Student: The target is a LysR substrate-binding domain-containing protein from Pseudomonadota, possibly just one domain of it: MSRGPSASLSRALCRAAEGAGTQVEIVTADATDWTSATFVGARHHIRLIAPASVALDSWLALLPMADIVVPGHVVAEISLVRSQAASHLPVEIGLSALTLAA

The starting binder is a nanobody: EVQLVESGGGVVQPGGSLRLSCAASGFTISSRTMYWYRQAAGIERELIASINSGDHTFYVKSVKGRFTISRDNSENTMYLQMNSLRAEDTGLYYCATISYDSSSGSSDYHWGQGTLVTVSS

How does it sit?

Tutor: All structures and outcomes here are computational predictions of each variant's interface, not experimental measurements. Numbering runs sequentially along each chain, and residues are the binder's unless marked as the target's.

In CDR1, Thr33 hydrogen-bonds to target Glu25, while Tyr35 joins framework Leu47 against target Pro51. In CDR2, Ser50 hydrogen-bonds to target Gln23, and Phe58 covers the target's Gly21–Gln23 loop. CDR3 sets Ile98 and Tyr100 against the target's strands, and Ser107, Asp108 and Tyr109 along the target's Leu89–Glu92 stretch. Each step modifies the best design so far, called the parent.

Student: What do Asn52Thr and Phe58Gln do? Asn52 grazes target Gln23, in the loop that Phe58 covers.

Tutor: The pair scores far below the parent, with no reliable placement on the target. Lost aromatic packing may contribute, but the two effects cannot be separated.

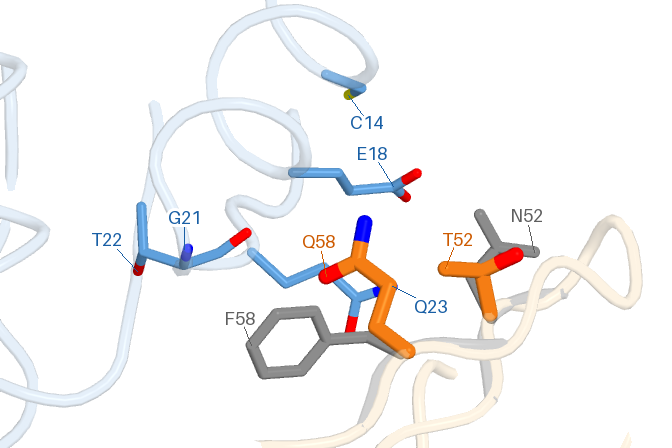
Phe58Gln and Asn52Thr overlaid on the parent's pose, with old side chains gray, new ones orange and target residues, including Gln23, blue. In every panel, a dashed line is a polar contact in that particular model; a bond that most other predictions lack is treated as absent in the text.

Student: And Arg32Tyr, Tyr35Trp and Ser106Asn? Tyr35 rests on target Pro51; Arg32 and Ser106 skim target Glu25 and Glu92, respectively.

Tutor: The calculation strongly disfavors them, leaving the pose uncertain. Tryptophan may be too bulky beside the proline.

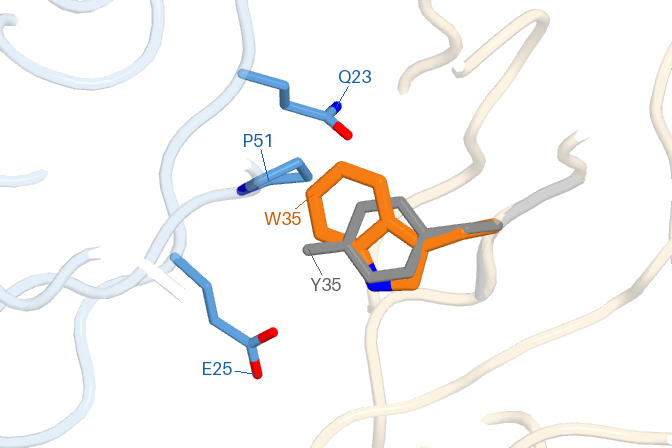
Tyr35Trp overlaid on the parent's pose near target Pro51.

Student: What about Tyr35Asn, Gly105Arg and Tyr109Glu? Tyr35 meets target Pro51, Gly105 brushes target Glu92, and Tyr109 covers target Leu89 and Pro90.

Tutor: They are expected to reduce affinity sharply. No dependable pose emerges, perhaps because polar groups replace two rings on nonpolar surfaces.

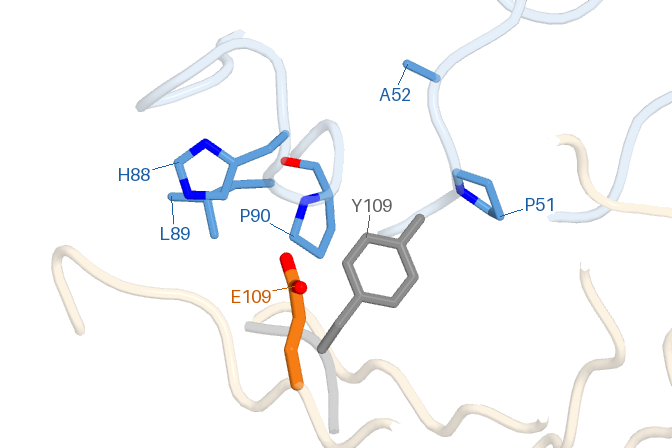
Tyr109Glu overlaid on the parent's pose near target Leu89 and Pro90.

Student: Suppose Phe58Gln comes with Ser107Ala? Phe58 lies on target Gly21–Gln23; Ser107 touches target Pro90 and hydrogen-bonds to target Glu92 through both backbone and side chain.

Tutor: This scores far below the parent and cannot be placed confidently. Losing both ring and hydroxyl may leave this parent too little support.

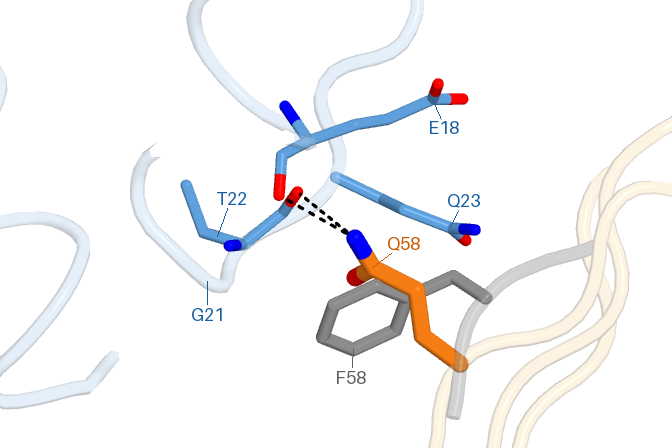
Phe58Gln beside target Glu18 and Gly21–Gln23.

Student: How do Ser50Glu and Phe58Thr fare? Both original residues contact target Gln23.

Tutor: They are strongly disfavored, with no settled pose. Glutamate may be too long to reproduce serine's hydrogen bond, and threonine too short to cover the loop.

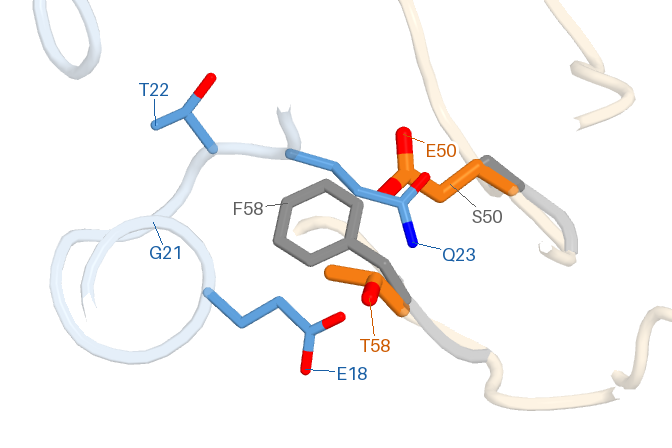
Phe58Thr and Ser50Glu overlaid on the parent's pose near target Gly21–Gln23.

Student: Take Phe58Lys, Ser107Tyr and Asp108Phe. Phe58 covers the target's Gln23 loop, Ser107 bonds to target Glu92, and Asp108 leans on target Leu89.

Tutor: A large loss of affinity is predicted, and the pose is unresolved. Two new rings could crowd CDR3, though the lysine may also matter.

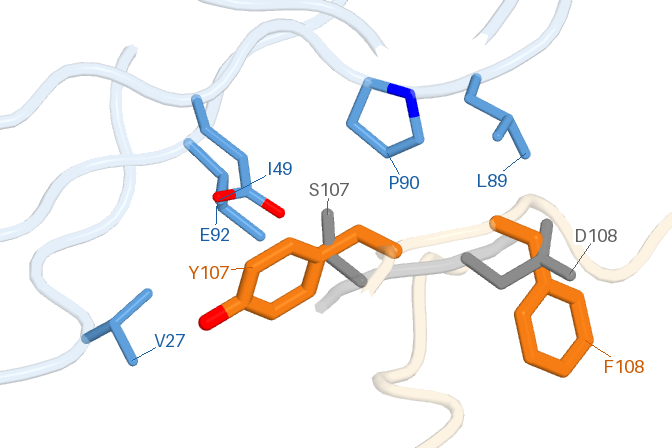
Ser107Tyr and Asp108Phe near target Leu89, Pro90 and Glu92.

Student: And Tyr35Asn with Tyr109Leu, replacing the rings on target Pro51 and Pro90?

Tutor: The variant scores far below the parent, without a trustworthy pose. Aromatic faces often stack well on proline, which these replacements may fail to mimic.

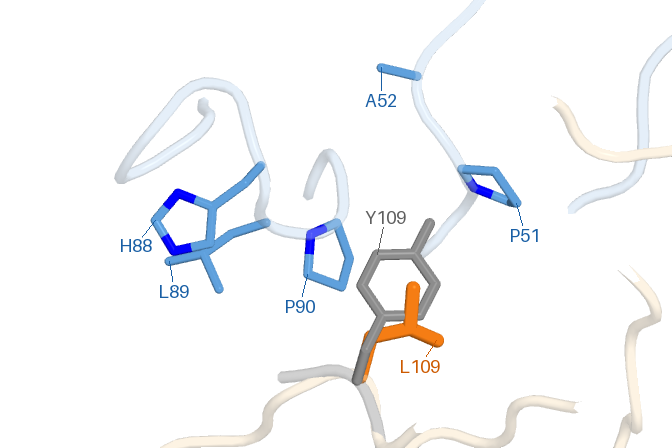
Tyr109Leu overlaid on the parent's pose near target Leu89 and Pro90.

Student: What of Ser50Thr, Asp108Ile and Tyr109Trp? Ser50 bonds to target Gln23, and the other two lie against target Leu89.

Tutor: The calculation heavily disfavors them and finds no clear placement. Added bulk or branching might fit poorly, but no contacts show where.

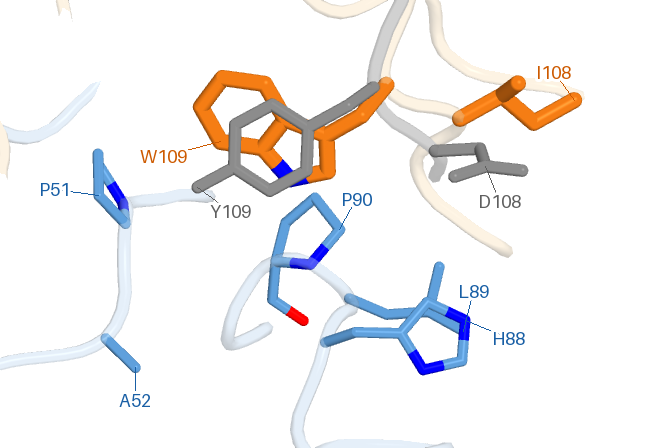
Tyr109Trp and Asp108Ile overlaid on the parent's pose near target Leu89 and Pro90.

Student: What about Thr33Ile, Phe58Gln and Ser107Ala? Thr33 bonds to target Glu25, Phe58 covers target Gly21–Gln23, and Ser107 bonds to target Glu92.

Tutor: This scores far above the parent, and all three changes carry forward. Ile33 lies along target Gln23, Val24 and Glu25. Gln58 hydrogen-bonds to the backbone of target Glu18 and Thr22 while resting on target Gly21 and Gln23. Ala107 keeps the backbone bond to target Glu92 and the contact with target Pro90. Elsewhere, Asn52 and His56 engage target Glu18, Ile98 reaches target Ala50, and Asp108 loosens from target Leu89.

Phe58Gln and Ser107Ala fare badly as a pair, so Thr33Ile makes the difference in this combination. Its larger nonpolar surface probably seats the binder so that glutamine's amide can reach the target backbone.

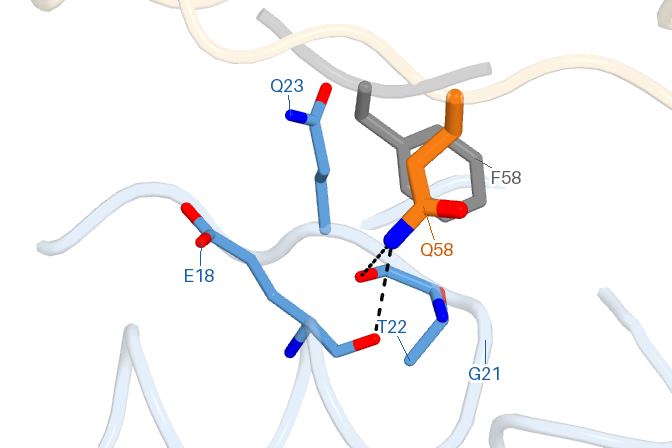
Phe58Gln with target Glu18, Gly21, Thr22 and Gln23.

Student: How about Asn52Thr, Ser53Pro and His56Gly? Asn52 and His56 hydrogen-bond to target Glu18, His56's backbone bonds to target Gln23, and Ser53 has no consistent contact.

Tutor: They are expected to reduce affinity greatly, and the pose becomes unreliable. Two partners of target Glu18 are replaced, and proline and glycine may reshape CDR2.

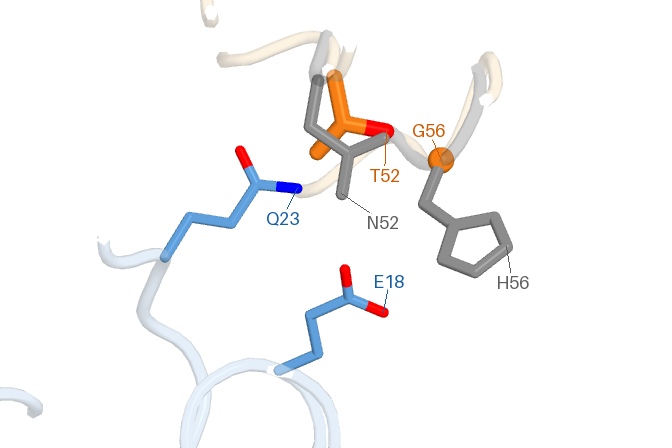
His56Gly and Asn52Thr near target Glu18 and Gln23.

Student: And Gln58Phe with Ile98Leu? Gln58 bonds to the target backbone, while Ile98 sits against target Ile49, Ala50, Pro51 and Pro90.

Tutor: That scores about level with the parent, which stays. Phe58 only skims target Gly21 and Gln23, and Leu98 keeps its predecessor's contacts except target Pro51. Glutamine's bonds thus seem dispensable here, unless leucine offsets their loss.

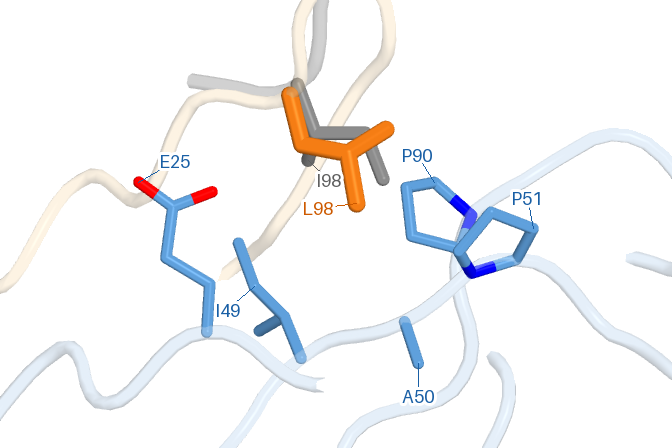
Ile98Leu among target Ile49, Ala50, Pro51 and Pro90.

Student: What follows from Tyr35Arg, Ser106Ala and Asp108Gly? Tyr35 rests on target Pro51; the others just brush the target's Leu89–Glu92 stretch.

Tutor: They are strongly disfavored, with no convincing pose. Arginine may substitute poorly for a ring on proline, and glycine could loosen CDR3.

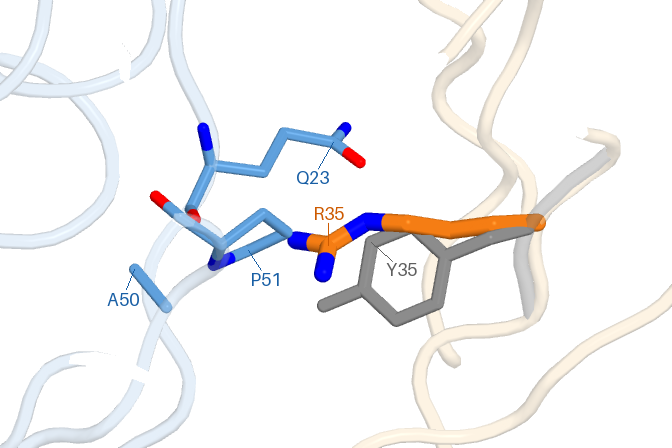
Tyr35Arg overlaid on the parent's pose near target Ala50 and Pro51.

Student: Consider Ile33Arg and His56Gly. Ile33 lines target Gln23–Glu25, and His56 contacts target Glu18 and Gln23.

Tutor: This step scores far below the parent, its placement uncertain. Although target Glu25 offers an opposite charge, arginine may sacrifice compact packing, while glycine removes the histidine ring.

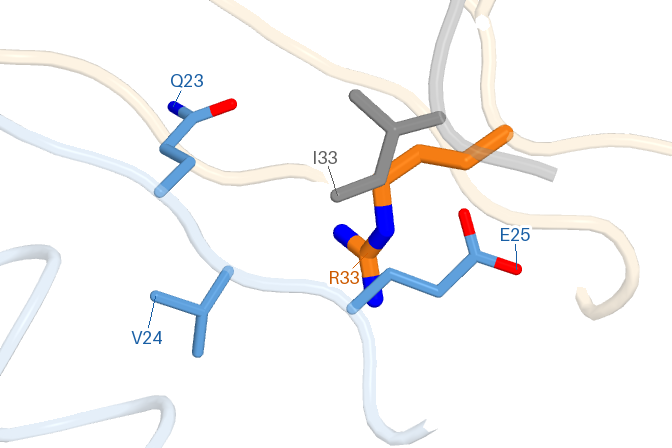
Ile33Arg beside target Gln23, Val24 and Glu25.

Student: And Arg32Lys with Ile98Leu? Arg32 hardly reaches target Glu25; Ile98 meets target Ile49–Pro51 and Pro90.

Tutor: The pair is expected to enhance affinity, and this variant becomes the parent. Lys32 forms a salt bridge with target Glu25, and Leu98 nestles against target Ile49, Ala50 and Pro90. Asn52 gains a hydrogen bond to target Gln23, while His56 loses its bond to target Glu18. The salt bridge is a plausible cause, since the earlier pair containing Ile98Leu brings no gain, but neither change appears alone.

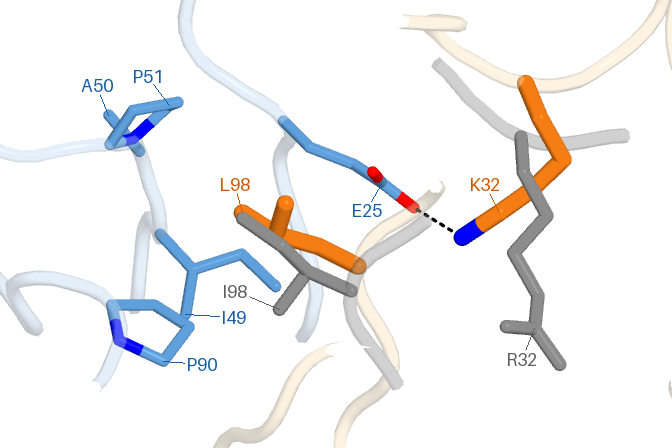
Ile98Leu and Arg32Lys with target Glu25, Ile49 and Pro90.

Student: What do His56Ile, Gln58Arg and Leu98Arg do? His56 and Gln58 contact target Glu18 and Gln23; Leu98 touches target Ile49, Ala50 and Pro90.

Tutor: The calculation strongly disfavors them and yields no secure pose. Burying a charge in that nonpolar patch is probably costly, and CDR2's contacts may suffer too.

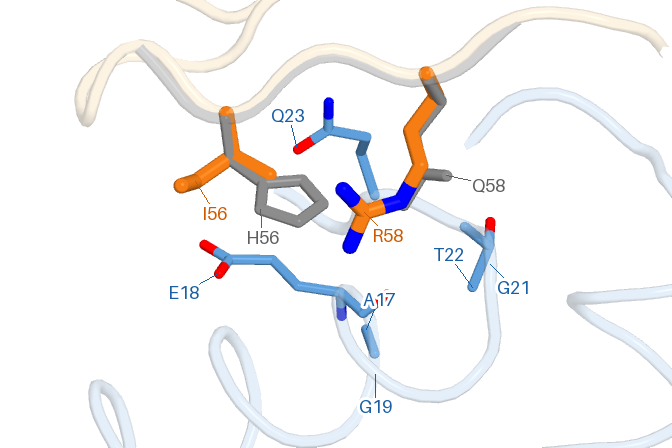
Gln58Arg and His56Ile overlaid on the parent's pose near target Glu18 and Gln23.

Student: How do Tyr35Ile and Tyr100Lys compare? Tyr35 meets target Pro51, and Tyr100 spans target Val27, Arg47 and Ile49.

Tutor: They score far below the parent, with the pose in doubt. Both rings disappear, and target Arg47 may repel the lysine.

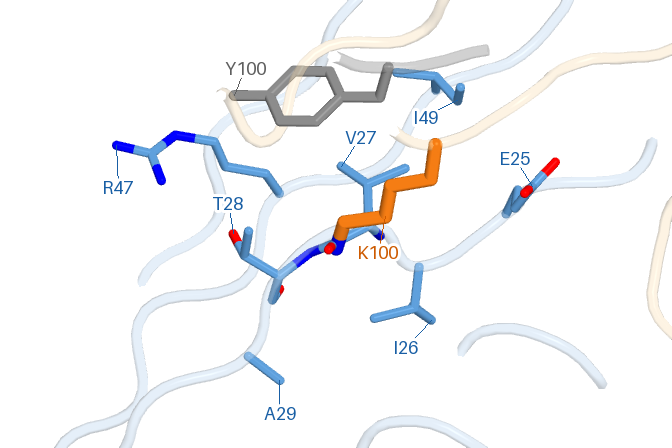
Tyr100Lys overlaid on the parent's pose near target Val27, Arg47 and Ile49.

Student: What about Leu98Tyr and Tyr100Leu, swapping two residues that both touch target Ile49?

Tutor: The swap is expected to reduce affinity substantially and gives no reliable pose. Shape may matter, with tyrosine crowding position 98 and leucine covering too little at 100.

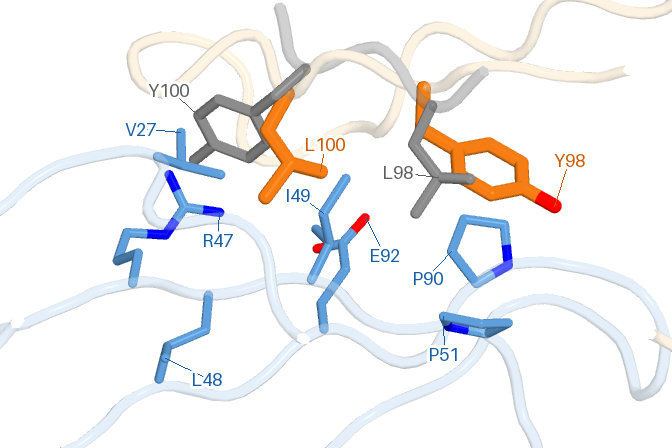
Leu98Tyr and Tyr100Leu near target Val27, Arg47, Ile49 and Pro90.

Student: And Leu98Arg, Asp108Phe and Tyr109Ala? Leu98 and Tyr109 press on target Pro90, which Asp108 only grazes.

Tutor: These are heavily disfavored, with no definite placement. A new charge and a missing ring probably undermine the nonpolar packing around that proline.

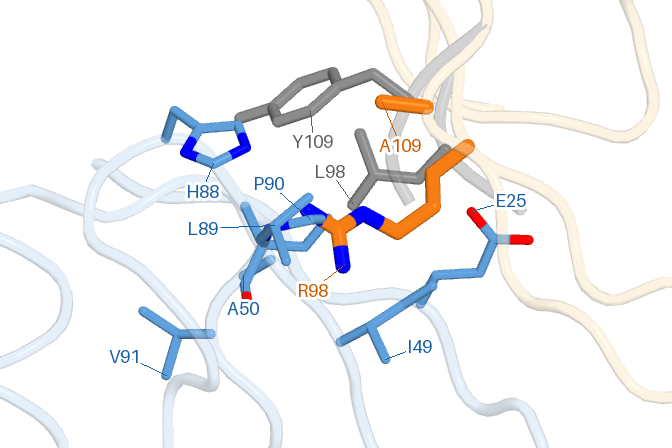
Leu98Arg and Tyr109Ala overlaid on the parent's pose near target Ile49, Leu89 and Pro90.

Student: How do His56Gly and Gln58Tyr fare? His56 rests on target Glu18, and Gln58 bonds to the backbone of target Glu18 and Thr22.

Tutor: They score below the parent, which is retained. Gly56 preserves the backbone bond to target Gln23 but loses the packing on target Glu18, and Tyr58 merely brushes target Gly21. Leu47's contact with target Pro51 and Asn52's bond to target Gln23 also vanish. The sparser interface likely explains the drop.

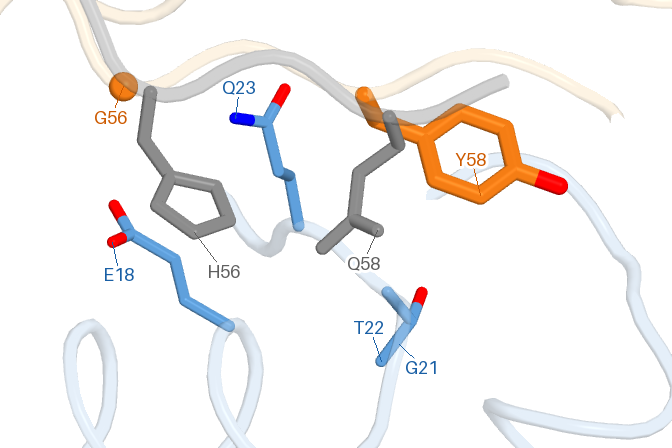
Gln58Tyr and His56Gly near target Glu18 and Gly21–Gln23.

Student: Which design comes out best overall?

Tutor: The one carrying Arg32Lys, Thr33Ile, Phe58Gln, Ile98Leu and Ser107Ala, which scores far above the start and has a confidently predicted interface: EVQLVESGGGVVQPGGSLRLSCAASGFTISSKIMYWYRQAAGIERELIASINSGDHTQYVKSVKGRFTISRDNSENTMYLQMNSLRAEDTGLYYCATLSYDSSSGSADYHWGQGTLVTVSS

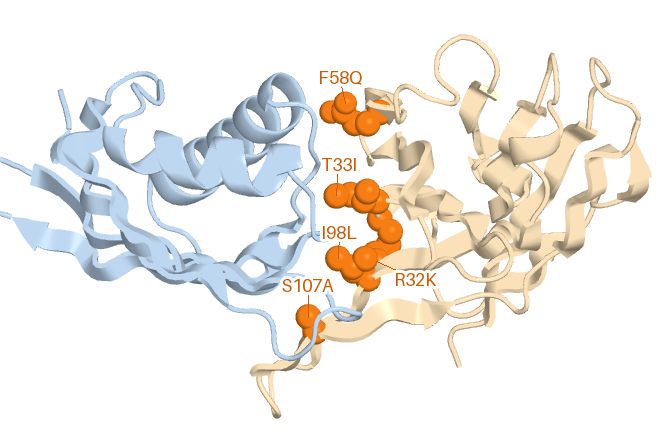
The final complex, target pale blue and binder pale orange, with side chains differing from the start as orange spheres.

Student: So what does this target want from a binder?

Tutor: The predictions most clearly favor isoleucine at 33, lying along target Gln23–Glu25. Most other preferences are inferred from grouped changes. They point to lysine at 32 to pair with target Glu25, leucine or isoleucine at 98 against target Ile49 and Pro90, and tyrosines at 35, 100 and 109 to cover the target's prolines and strand surface.

Around target Glu18 and Gln23, the favored design uses polar Ser50, Asn52, His56 and Gln58, though phenylalanine at 58 seems tolerated alongside Ile33 and Leu98. At 107, a small residue appears sufficient, since its backbone bonds to target Glu92.

The predictions argue against combinations that put charges at 33, 35, 98, 100 or 109, replace those three tyrosines, or trim His56 to glycine.